The target was mitochondrial glutathione S-transferase DHAR1 from Arabidopsis thaliana, specifically its GST C-terminal domain.

Target sequence: YPDPPLKTPAEFASVGSNIFGTFGTFLKSKDSNDGSEHALLVELEALENHLKSHDGPFIAGERVSAVDLSLAPKLYHLQVALGHFKSWSVPESFPHVHNYMKTLFSLDSFEKTKTEEKYVISGWAPKVNP

Starting antibody Fv, numbered sequentially along each chain: VH: EVQLVQSGAEVKKPGESLKISCKGSGYTSTYIIIGWVRQMPGKGLEWMGIILIYFSDTRYSPSFQGQVTISADKSITTAYLQWSSLKASDTAMYYCARQRSYSINSKLELWGQGTLVTVSS VL: DIVMTQTPLSSPVTLGQPASISCRSSQSLLFSNGNTYLSWLQQRPGQPPRLLIYEVSNRFSGVPDRFSGSGAGTDFTLKISRVEAEDVGVYYCMQNLQDPKTFGGGTKVEIK

All structures and effects on binding were computed, and none was tested experimentally.

## Candidate 1: heavy-chain D57E

The predicted affinity with heavy-chain D57E trailed that of the starting design. This CDR-H2 carboxylate kept its hydrogen bonds to target E92 and S93, but its packing shifted from S93 to E92. The extra methylene may have disturbed a close fit, and aspartate stayed.

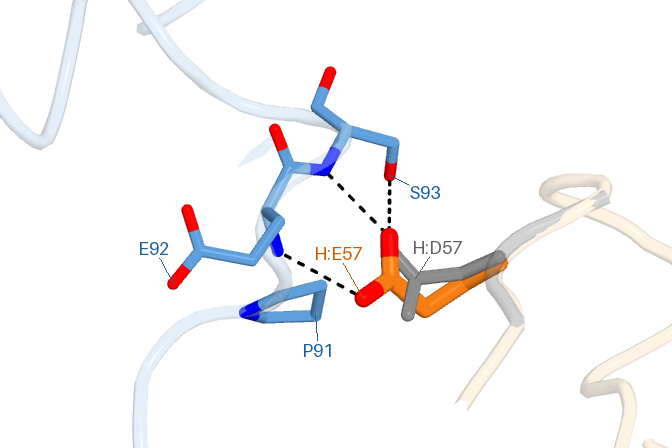
Heavy-chain D57E beside target P91, E92 and S93, with the old side chain gray, the new one orange and target residues blue. Throughout, dashed lines are the polar contacts of just the one model drawn; a bond that most other predictions lack is treated as absent in the text.

## Candidate 2: heavy-chain I104T

The heavy-chain I104T variant was predicted to bind better and became the best design so far. Isoleucine, in CDR-H3, had made only a backbone-to-backbone hydrogen bond with target S87. Threonine kept it and added a bond to the serine side chain, suggesting that a hydroxyl suited this polar spot.

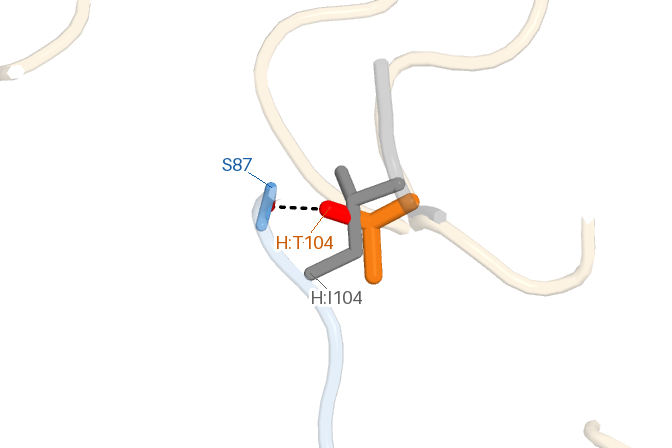
Heavy-chain I104T beside target S87.

## Candidate 3: light-chain S32G

Under light-chain S32G, the modeled interface became weaker, so serine stayed. This CDR-L1 residue had rested against target H84 and hydrogen-bonded to its backbone and side chain. Glycine kept only the bond from its own backbone, which probably explained the loss.

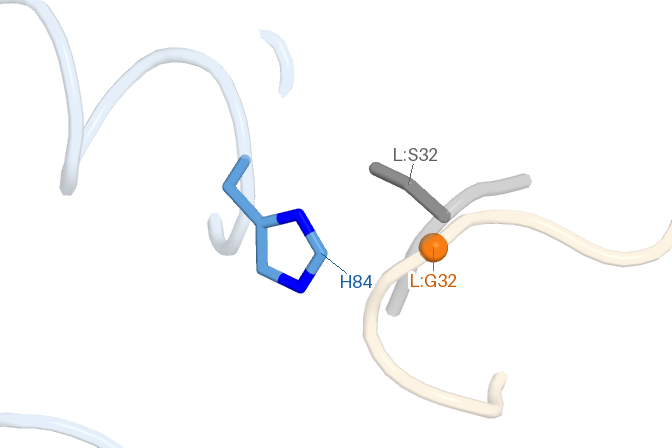
Light-chain S32G beside target H84.

## Candidate 4: heavy-chain Y54R

Once heavy-chain Y54R was made, binding was expected to be slightly better, and the mutation was carried forward. In CDR-H2, aromatic packing against target H38 gave way to a salt bridge with target E45. Heavy-chain Y31 also moved its hydrogen bond from target E37 to E45. The charge pairing may have narrowly outweighed the lost contacts.

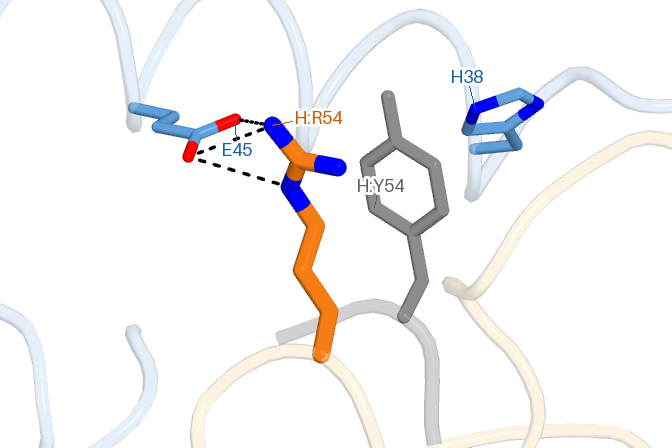
Heavy-chain Y54R with target H38 and E45.

## Candidate 5: heavy-chain Y31T

With heavy-chain Y31T, the antibody was predicted to bind more tightly, and threonine was adopted. The CDR-H1 tyrosine had lain against target H38, L41 and V42 and hydrogen-bonded to E45, whereas threonine only grazed that helix. Removing bulk may have let neighbors settle, since heavy-chain R54, F55 and D57 gained packing against target H38, L41 and P91, respectively.

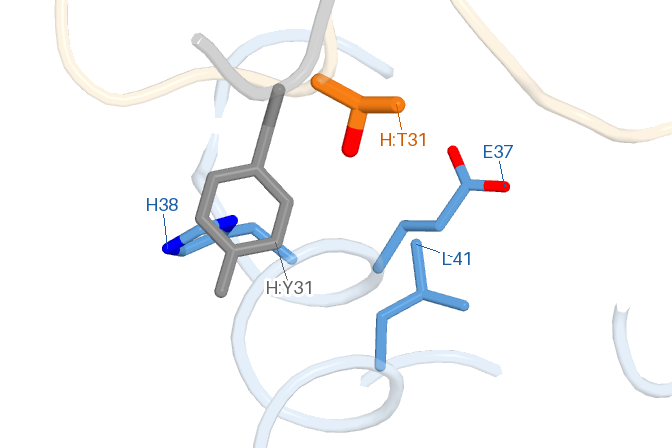
Heavy-chain Y31T near target E37, H38 and L41, with the old binder laid onto the new pose.

## Candidate 6: light-chain S32Q

The computed affinity with light-chain S32Q roughly equaled that of the best design so far, and serine stayed. Glutamine preserved the packing and most of the hydrogen bonding with target H84, losing the bond to its backbone. Either polar side chain seemed adequate.

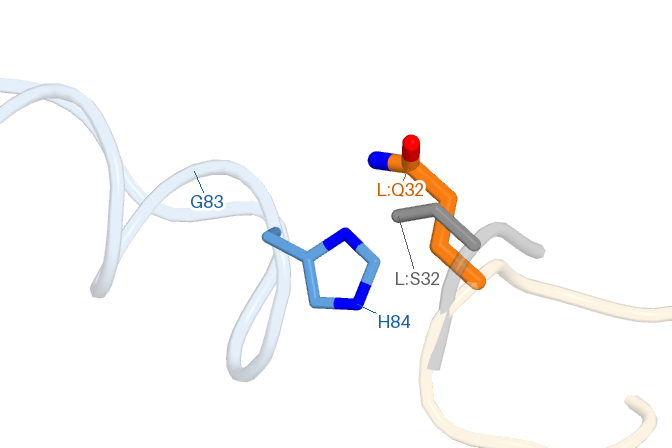
Light-chain S32Q beside target G83 and H84.

## Candidate 7: heavy-chain N105G

The heavy-chain N105G variant was predicted to bind far worse and was dropped. Asparagine had rested against target S87. With glycine, the antibody could not be placed reliably, so there were no new contacts to interpret. Added flexibility in CDR-H3 was one possible cause.

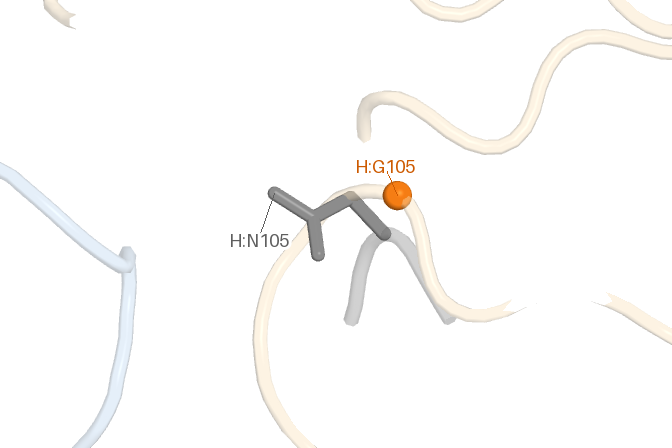
Heavy-chain N105G, with the old binder laid onto the new pose and no target residue close enough to draw.

## Candidate 8: light-chain N33S

Under light-chain N33S, the modeled interface was about as strong as before, and asparagine stayed in CDR-L1. The shorter serine still touched target F85 but lost the hydrogen bond to its backbone. That bond was perhaps dispensable, or offset by a new one between heavy-chain R98 and target N33.

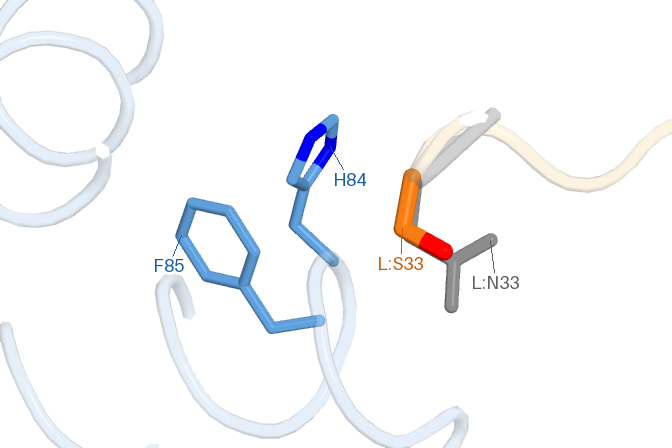
Light-chain N33S beside target H84 and F85.

## Candidate 9: light-chain F31H

When light-chain F31H was made, binding was expected to be poorer, and the candidate was set aside. This CDR-L1 position traded packing against target H84 and S87 for a hydrogen bond to S87. Heavy-chain T104 lost its bond to that serine's side chain, and light-chain S32 lost bonds to target H84. The more polar ring apparently did not repay those losses.

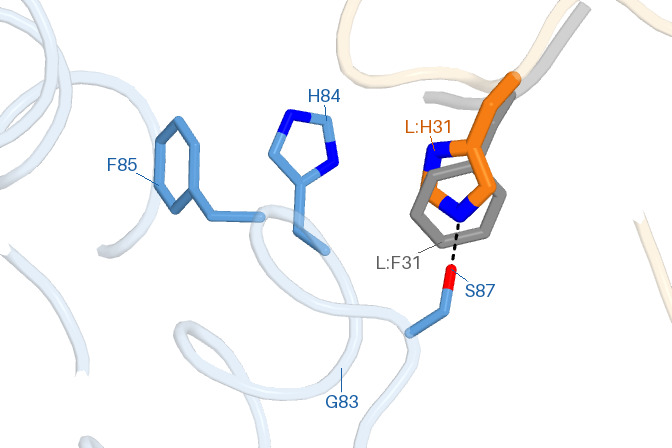
Light-chain F31H with target G83, H84, F85 and S87.

## Candidate 10: heavy-chain T31N

With heavy-chain T31N, the modeled antibody probably bound less tightly, so threonine stayed. Asparagine replaced a glancing contact with the target helix by a hydrogen bond to target E37. The contacts did not explain the likely decline.

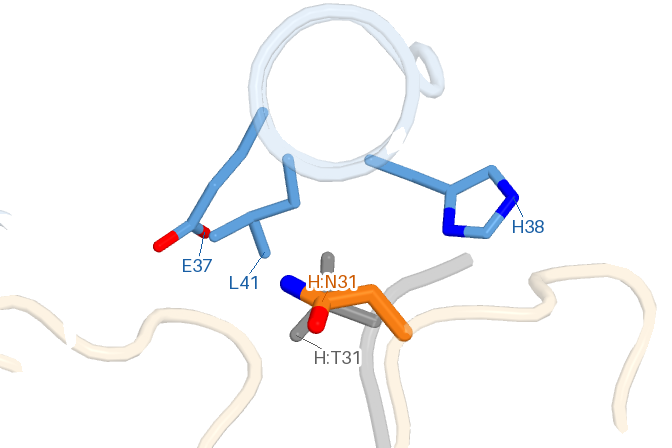
Heavy-chain T31N near target E37, H38 and L41.

## Candidate 11: heavy-chain T31R

The predicted affinity with heavy-chain T31R fell far below that of the best design so far. Where threonine had skimmed the helix, arginine reached the backbone of target N33. Heavy-chain R100 lost its contacts with target S32 and N33, and heavy-chain Y102 left target W88. Two long, positive side chains may have competed for one loop.

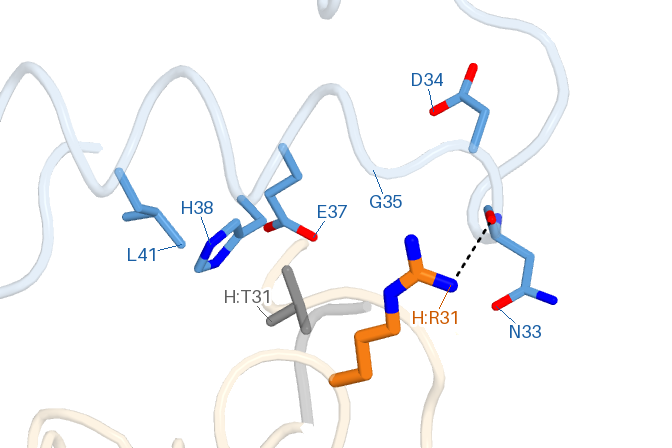
Heavy-chain T31R with target N33, D34, G35, E37, H38 and L41.

## Candidate 12: heavy-chain R100E and light-chain F31H

The variant combining heavy-chain R100E and light-chain F31H was predicted to bind slightly better, and both mutations were carried forward. In CDR-H3, glutamate kept arginine's packing against target S32 but released target N33, which hydrogen-bonded to heavy-chain R98 instead. Histidine again traded packing for a bond to target S87. Because F31H alone had fared worse on the same background, the gain seemed to depend on R100E, although glutamate was never tried without the histidine.

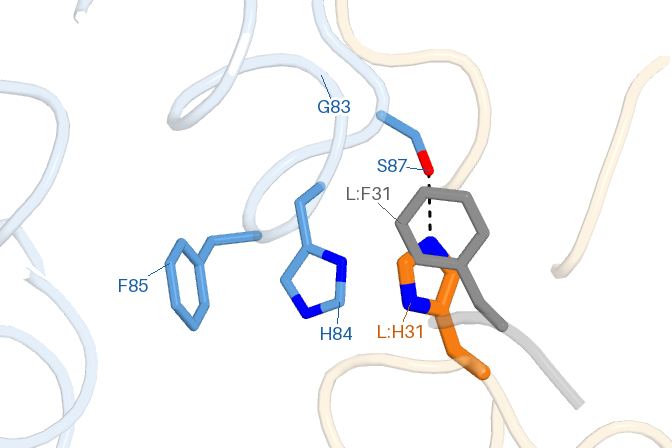
Light-chain F31H with target G83, H84, F85 and S87.

## Candidate 13: heavy-chain E100Q

Under heavy-chain E100Q, the modeled interface became weaker, and glutamate stayed. Glutamine kept the packing against target S32 and even added a hydrogen bond to it. Since the two side chains have similar shapes, the negative charge may have mattered, though glutamate had formed no salt bridge with the target.

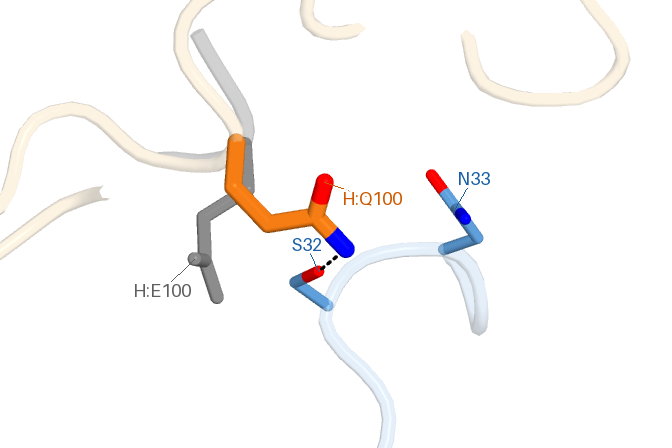
Heavy-chain E100Q beside target S32 and N33.

## Candidate 14: heavy-chain I33V and light-chain S32G

When heavy-chain I33V and light-chain S32G were made together, binding was expected to be poorer, and neither was kept. The CDR-H1 isoleucine had made no consistent target contact, and valine only brushed target E37. The light-chain position merely grazed target H84 both before and after. Heavy-chain E100 lost its packing against target S32, but the decline could not be assigned to either mutation.

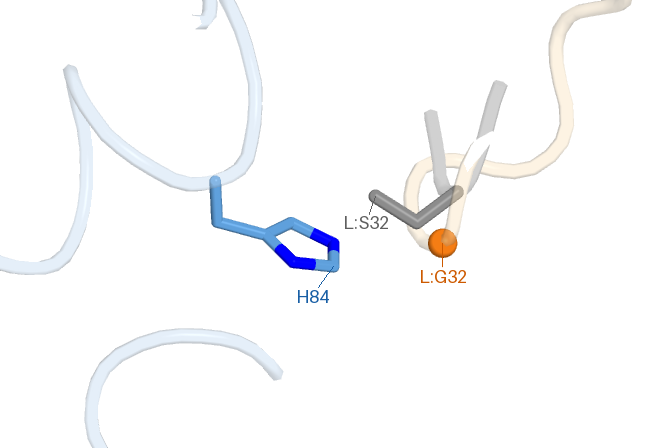
Light-chain S32G beside target H84.

## Candidate 15: heavy-chain E100T

With heavy-chain E100T, the antibody was predicted to bind less tightly, and glutamate stayed. Threonine still lay against target S32, but heavy-chain S101 lost its hydrogen bond to target E37 and heavy-chain Y102 left target W88. The short, neutral, branched residue may have unsettled CDR-H3.

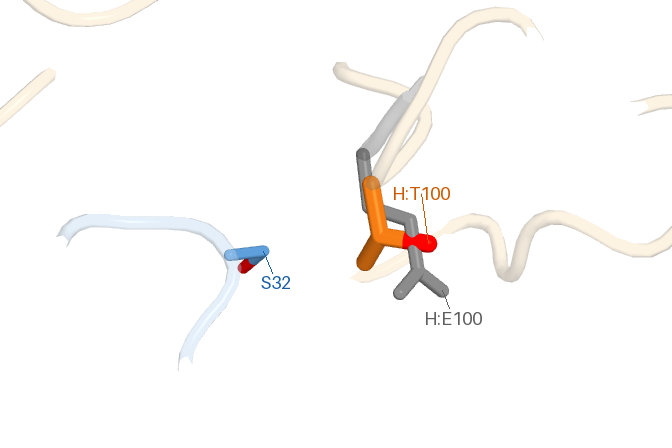
Heavy-chain E100T beside target S32.

## Candidate 16: light-chain N33H

The computed affinity with light-chain N33H about matched that of the best design so far, and asparagine stayed. Histidine moved both the packing and the hydrogen bond from target F85 to H84, again bonding to the backbone. The exchange appeared to be an even one.

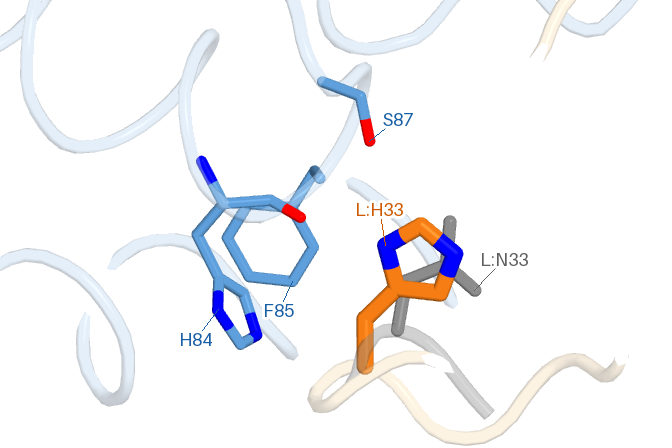
Light-chain N33H with target H84, F85 and S87.

## Candidate 17: heavy-chain E100L

The heavy-chain E100L variant was predicted to bind worse and was dropped. Leucine preserved the contact with target S32, while light-chain H31 went from hydrogen-bonding with target S87 to simply touching it. As with glutamine and threonine, packing without the negative charge seemed insufficient.

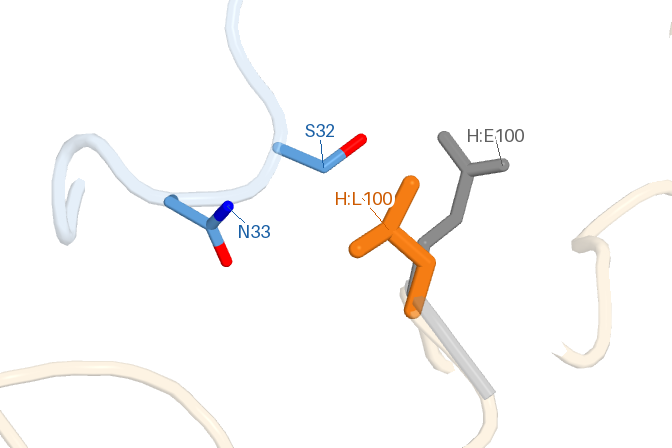
Heavy-chain E100L beside target S32 and N33.

## The final design and what the predictions favored

Candidate 12 was the best overall, carrying heavy-chain Y31T, Y54R, R100E and I104T with light-chain F31H. It was predicted to bind far better than the starting design, through a confidently modeled interface.

Final sequence: VH: EVQLVQSGAEVKKPGESLKISCKGSGYTSTTIIIGWVRQMPGKGLEWMGIILIRFSDTRYSPSFQGQVTISADKSITTAYLQWSSLKASDTAMYYCARQESYSTNSKLELWGQGTLVTVSS VL: DIVMTQTPLSSPVTLGQPASISCRSSQSLLHSNGNTYLSWLQQRPGQPPRLLIYEVSNRFSGVPDRFSGSGAGTDFTLKISRVEAEDVGVYYCMQNLQDPKTFGGGTKVEIK

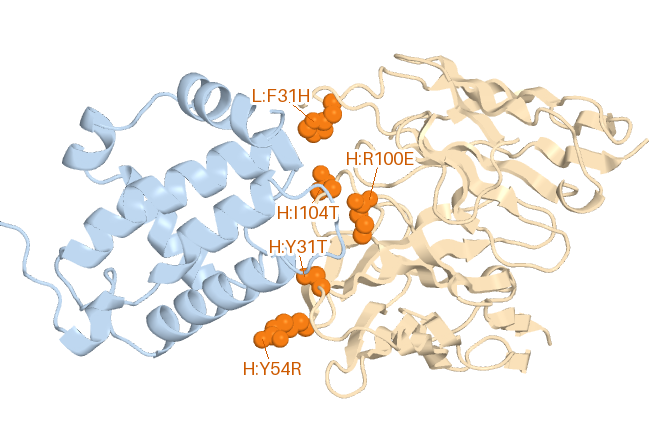
The final complex, with the target pale blue, the binder pale orange and side chains that differ from the start as orange spheres.

Along the target's E37 to E45 helix, the predictions favored a small threonine at heavy-chain 31 and, slightly, an arginine at heavy-chain 54 to pair with target E45. Heavy-chain F55 covered target L41, E45 and F94, and heavy-chain Y102 covered target W88 and P91, though neither aromatic residue was varied. At target E92 and S93, the shorter acid, heavy-chain D57, was preferred.

Around target H84 to S87, the models favored polar side chains: a hydroxyl at heavy-chain 104, asparagine at heavy-chain 105, and serine or glutamine at light-chain 32. Light-chain 33 accepted asparagine, serine or histidine. Beside target S32, glutamate was the preferred residue at heavy-chain 100, and light-chain H31 was part of a gain only in its company.

The predictions argued against bulky residues at heavy-chain 31, especially arginine, against glycine at heavy-chain 105 or light-chain 32, and against neutral replacements for heavy-chain E100. An added hydrogen bond was not by itself a dependable sign of better predicted binding.